Designing a minibinder for a helix-turn-helix DNA binding domain protein

A lone tryptophan sits among leucines, a tyrosine and several basic side chains at the site studied here, on a helix-turn-helix DNA binding domain protein. All structures and outcomes are computed, with each change judged from a predicted interface and nothing measured.

Target sequence: MKPISTATLKKRREREGYSQRQLALLCKCTQAAISALECGTMTQCSEDLANQIAKWLRRDVDELFIRNEDSRVARMTNAAGSKRQPVAA

Starting binder, 66 residues: DDDDEFDEAEMIIVETIEYYFDAYRENGSKKSLKIIIKLAREAFRQGNPEFRQIIFKLLEDFLENQ

Modelled complex:
């Protein structure tokens, strides 16, 4: 699974009051994995990890992550909505 | 920061608490509950505030998912 927005993931963790190492312990992963997801150096994680992160951040997994099956949808999006510029405002 | 991970003892406490949660869910053993309480009390005595928050959240999650 892939984070929808790395900034949203980080802000959600901070709002719940967890450090990266606290969230990592709850999700049974390394602090480095949380950091990599939040900074974008890791763009994929297991569905199990995404579910654990969403559970402890009190969100549905679909609020924070895109499923890998969305590659089919992503191919359609590339065909219909191909862009060369970041969509960030 | 060199302290980016909890130490092995803290990780073992979490894993052991979760093990006894699963055991309690399987057979309803009150012995498992006593062990969980003892481990949580020990973790609160030895743990830093960040670790205490983790133990509290594990206990909350267990109670909500009974």
């Amino acid at each position: 699974m892939k984070p929808i927005s790395t900034a949203t993931l980080k802000k959600r963790r901070e709002r719940e009051g967890y450090s990266q190492r606290q969230l990592a312990l709850l999700c049974k992963c390394t602090q480095a994995a949380i950091s990599a997801l939040e900074c974008g150096t890791m763009t994929q994680c297991s569905e199990d990890l995404a579910n654990q992160i969403a559970k402890w951040l009190r969100r549905d997994v679909d609020e924070l992550f895109i499923r890998n099956e969305d590659s089919r949808v992503a191919r359609m999006t590339n065909a219909a909505g191909s862009k060369r510029q970041p969509v960030a405002a | 920061d060199d302290d980016d991970e909890f130490d092995e003892a803290e990780m073992i406490i979490v894993e052991t608490i979760e093990y006894y949660f699963d055991a309690y869910r399987e057979n309803g053993s009150k012995k498992s509950l006593k062990i969980i309480i003892k481990l949580a009390r020990e973790a609160f005595r030895q743990g830093n505030p960040e670790f205490r928050q983790i133990i509290f959240k594990l206990l909350e999650d267990f109670l909500e998912n009974q």

The binder meets the target through its N-terminal loop and its first and third helices. Each mutant is made from the template, meaning the best design so far, and compared with it.

What does F51L do in the binder's third helix? It lowers predicted affinity, so Phe51 stays. The phenylalanine rests against target Leu25, and a smaller leucine may fill that space less well. The mutant cannot be placed reliably on the target, however, so its contacts are unknown.

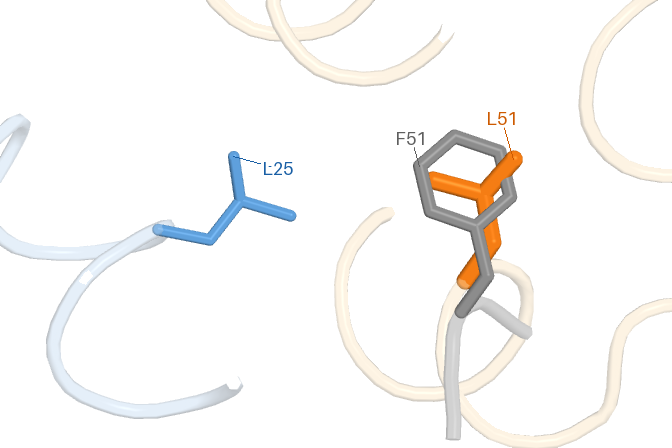
F51L beside target Leu25, with the old side chain in gray, the new one in orange and the target in blue. Each close-up shows one of several predicted models, with close polar atoms joined by dashes; some don't hold up in repeat predictions, and the text doesn't count them.

How does Q53F fare in the same helix? Predicted affinity is higher, and this mutant becomes the template. Gln53 hydrogen-bonds to target Gln22, whereas Phe53 lies against target Tyr18. The binder also gains hydrogen bonds from its Glu5 backbone to target Arg21 and from Glu50 to target Ser19. Pairing aromatic rings, together with these new bonds, probably outweighs the bond given up.

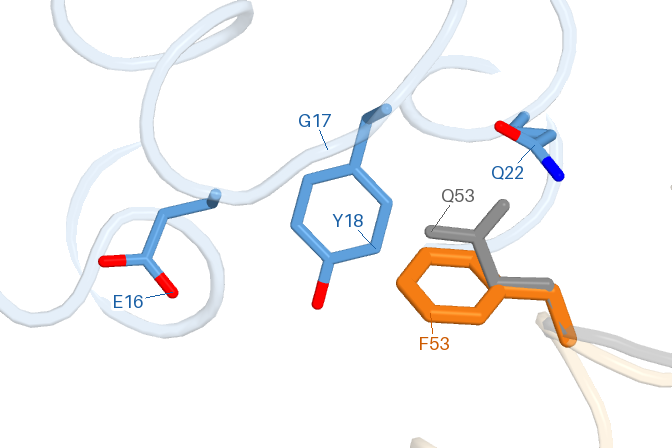
Q53F with target Glu16, Gly17, Tyr18 and Gln22, the old binder overlaid on the new pose.

What happens with E5P in the N-terminal loop? Predicted affinity falls, and Glu5 is kept. The glutamate touches target Thr30 and Gln31, hydrogen-bonds to the Gln31 backbone, and uses its own backbone to bond with target Arg21. Proline only grazes Arg21, and binder Asp4 loses contact with Gln31. The rigid ring may distort the loop as well as removing a polar group.

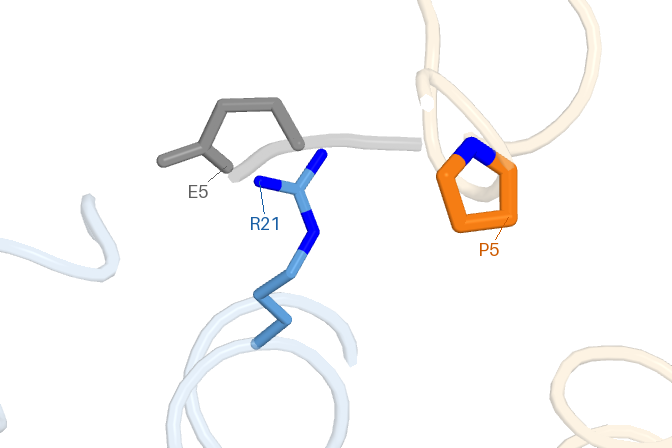
E5P near target Arg21, with the old binder superimposed on the new pose.

Does the charge reversal E15R in the first helix matter? It gives higher predicted affinity and is carried forward. Neither residue holds a consistent target contact in this comparison, and binder Phe51 loses its packing against target Leu25, so the contacts do not explain the gain.

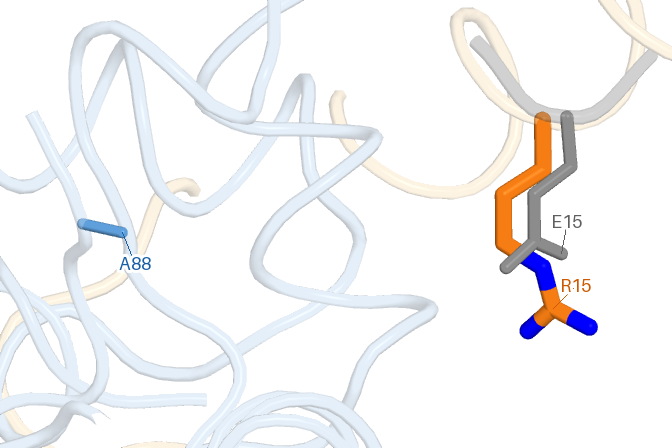
E15R shown with target Ala88.

What comes of M11V, a turn earlier in that helix? Predicted affinity rises, and Val11 joins the template. Methionine and valine both lean on target Leu25. The shorter, less flexible valine may make that hydrophobic contact at a smaller cost in lost motion, though the contacts themselves show no difference.

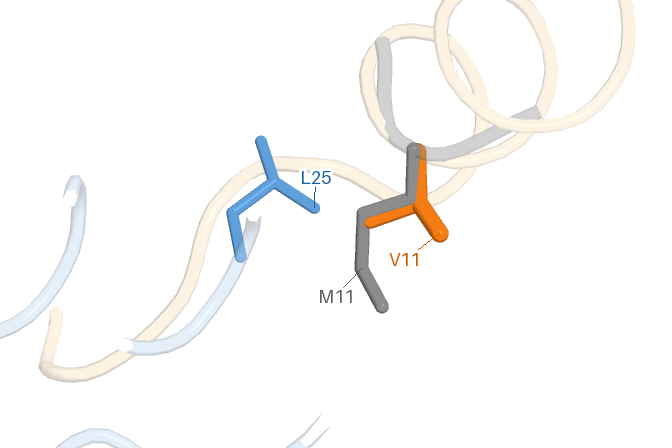
M11V next to target Leu25.

How does the template respond to R15Q? Its predicted affinity drops, so arginine remains. In the current template, Arg15 hydrogen-bonds to the backbone of target Leu25 and lies along target Lys28. Glutamine sustains neither contact, plausibly because, like the original glutamate, it lacks arginine's reach.

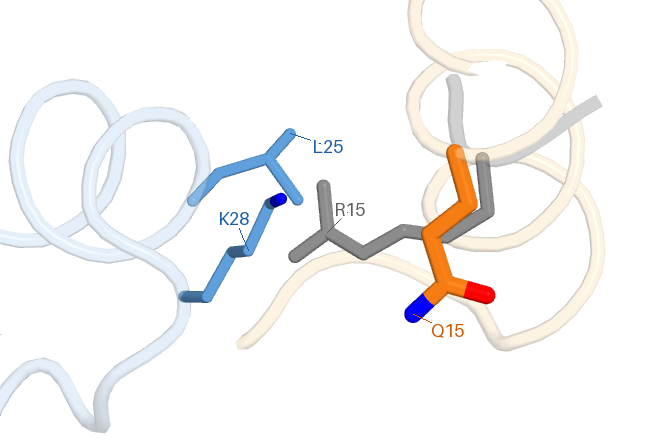
R15Q with target Leu25 and Lys28.

What is the effect of D61W in the third helix? Predicted affinity is about the same, and the template keeps Asp61. Aspartate forms a salt bridge with target Lys55 and touches target Trp56. Tryptophan packs against both, while binder Lys57 gains a salt bridge to target Glu16. The new interactions seem to offset the lost charge pair.

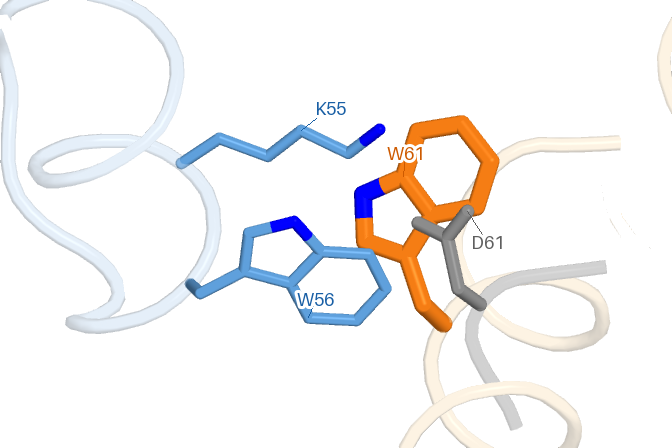
D61W facing target Lys55 and Trp56.

Back in the loop, what does F6L bring? Predicted affinity is far lower, and Phe6 is retained. Its ring spans target Arg21, Gln22 and Leu25, while leucine reaches only Gln22. Hydrogen bonds also vanish from binder Glu5 to target Arg21 and Gln31, and from binder Glu50 to target Ser19. The broad ring therefore appears to steady the surrounding polar contacts.

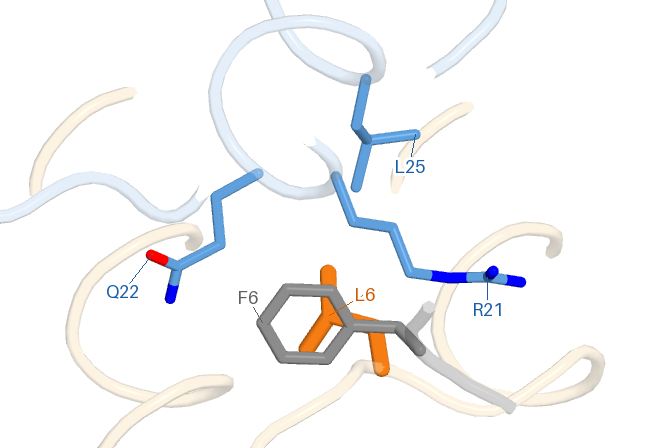
F6L with target Arg21, Gln22 and Leu25, the old binder overlaid on the new pose.

Does D3K, in the same loop, make a difference? Predicted affinity is essentially unchanged, so Asp3 stays. Its backbone hydrogen-bonds to target Arg21, whereas lysine has no lasting target contact. A bond so near the chain's end, where fraying is common, may contribute little.

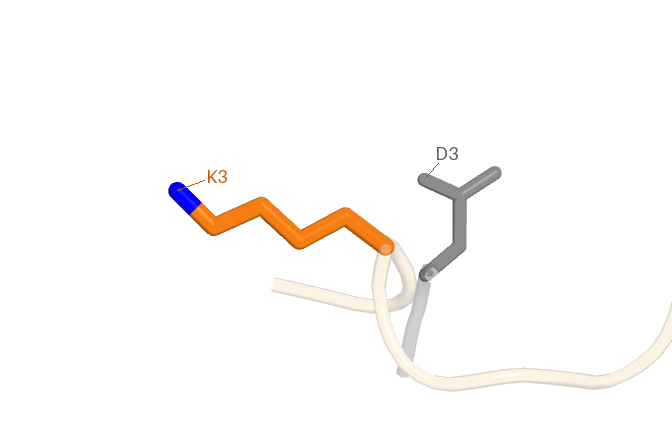
D3K, with no target residue near enough to draw.

What follows when F53Y adds a hydroxyl to the ring? Predicted affinity holds about level, and Phe53 remains. Tyrosine preserves the packing against target Tyr18, touches target Gly17 and hydrogen-bonds to the backbone of target Glu16. The shared ring probably supplies the benefit, with the new bond merely repaying the cost of taking a hydroxyl out of water.

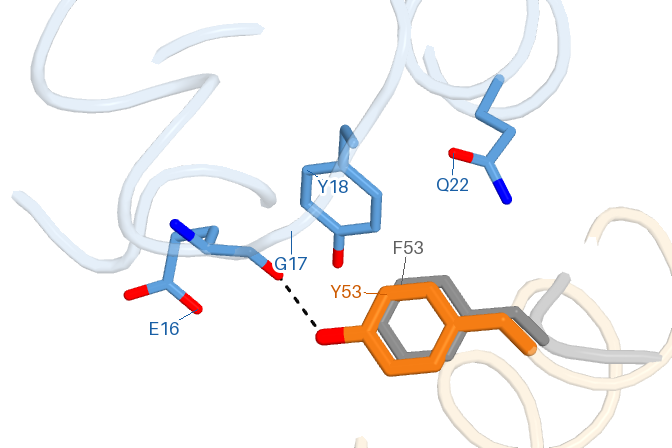
F53Y among target Glu16, Gly17, Tyr18 and Gln22.

How does a hydrophobic loop replacement, E5L, turn out? The mutant has lower predicted affinity and is set aside. Glu5 bonds with target Arg21 and the Gln31 backbone and touches target Thr30, but leucine settles against none of them. A nonpolar side chain seems poorly matched to this polar patch.

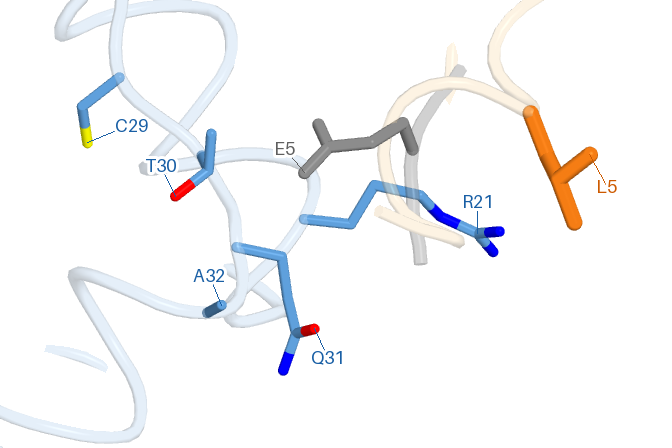
E5L with target Arg21, Thr30 and Gln31.

And what of the small, polar replacement E5T? Predicted affinity is lower here too, leaving Glu5 in place. Threonine keeps the backbone hydrogen bond to target Arg21 but loses target Thr30 and Gln31. Proline, leucine and threonine all forfeit the bond to Gln31, suggesting that this position needs both length and a hydrogen-bond acceptor.

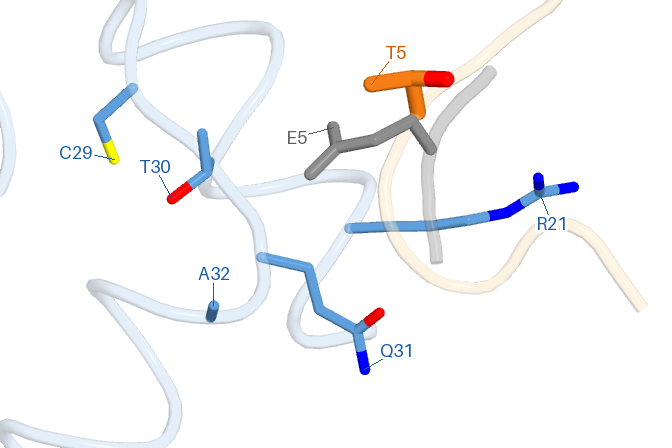
E5T beside target Arg21, Thr30 and Gln31.

Where does K57Y, in the third helix, leave the design? With far lower predicted affinity, so Lys57 is kept. Both residues contact target Tyr18, and the replacement removes a positive charge near target Arg58, which might seem helpful. Yet binder Phe53 loses its own contact with Tyr18, so the new ring may be displacing a useful neighbor.

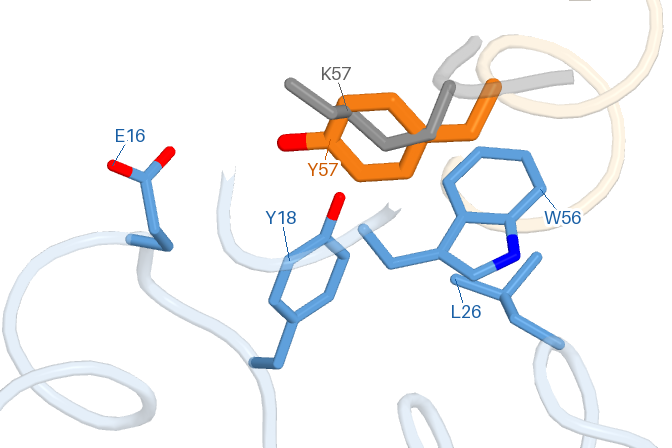
K57Y with target Glu16, Tyr18, Leu26 and Trp56.

What happens when E50Q removes a charge from that helix? Predicted affinity goes down, and the template is unchanged. Glu50 forms a salt bridge with target Arg21, hydrogen-bonds to target Ser19 and packs against Arg21 and Gln22. Glutamine retains only this position's backbone bond to target Gln22, and binder Glu5 loses its bond to Arg21. Since the side chains are similar in size, the carboxylate is probably what counts.

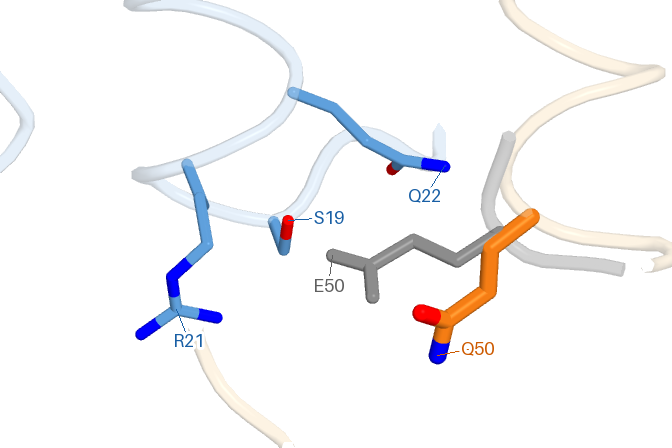
E50Q near target Ser19, Arg21 and Gln22.

How does I54Y play out at the middle of the interface? Predicted affinity falls sharply, and Ile54 stays. Isoleucine nestles against target Gln22, Leu25 and Leu26, while tyrosine keeps only the leucines and the binder shifts. Binder Glu50, Phe53 and Lys57 make new contacts with target Leu25, Gln22 and Tyr18, respectively. In the binder's loop, however, Glu5 loses its hydrogen bonds and Phe6 leaves target Arg21. Tyrosine is probably too bulky for the original fit.

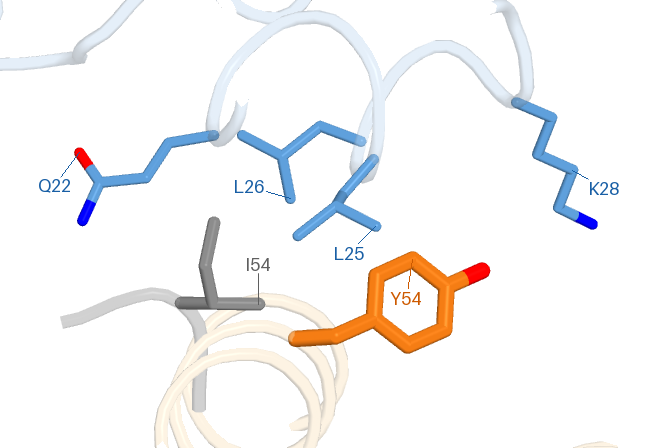
I54Y with target Gln22, Leu25, Leu26 and Lys28.

What does D1S do at the binder's very start? It raises predicted affinity and enters the template. Neither aspartate nor serine makes a persistent target contact, so the contacts offer no explanation.

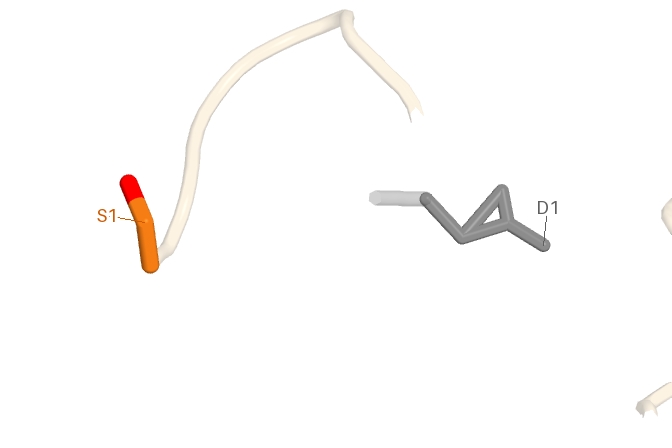
D1S, with the old binder overlaid on the new pose and no target residue close enough to show.

Does N48P, in the loop before the third helix, change anything? Predicted affinity stays much the same, and Asn48 is retained. Neither residue engages the target steadily, which fits a neutral result.

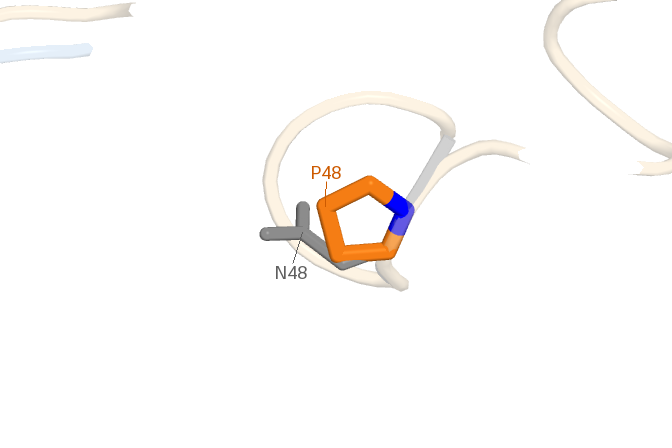
N48P, with no target residue within drawing range.

The best design overall is D1S+M11V+E15R+Q53F. Its predicted affinity is far higher than that of the starting binder, and its interface is modelled with confidence.

Final sequence: SDDDEFDEAEVIIVRTIEYYFDAYRENGSKKSLKIIIKLAREAFRQGNPEFRFIIFKLLEDFLENQ

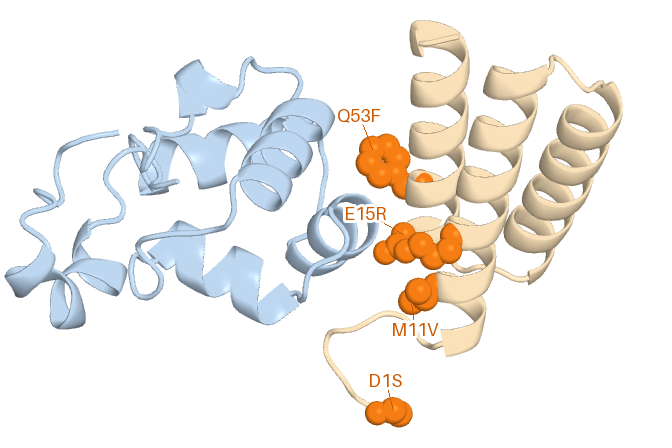
The whole final complex, with the target pale blue, the binder pale orange and the side chains that differ from the start as orange spheres.

What, then, does this target want from a binder? The predictions favor a closely fitted hydrophobic center. Binder Phe6 and Ile54, joined by Val11 and Val14, surround target Leu25, while binder Leu58 covers target Leu26 and Trp56. They favor an aromatic ring at position 6, a compact branched side chain at 54, and phenylalanine or tyrosine at 53 to meet target Tyr18.

Around that center, they favor long polar side chains on the binder: Glu50 for target Arg21 and Ser19, Glu5 for the target Gln31 backbone, and Arg15 for the target Leu25 backbone. Binder Glu18, Asp61 and Glu64 pair with target Lys28, Lys55 and Arg58, although the first and last pairs are untested and tryptophan serves about equally at 61. The predictions disfavor leucine at binder position 51 and giving up the glutamates at 5 and 50 or the arginine at 15. Above all, they argue against shrinking Phe6 to leucine or placing tyrosine at 54 or 57.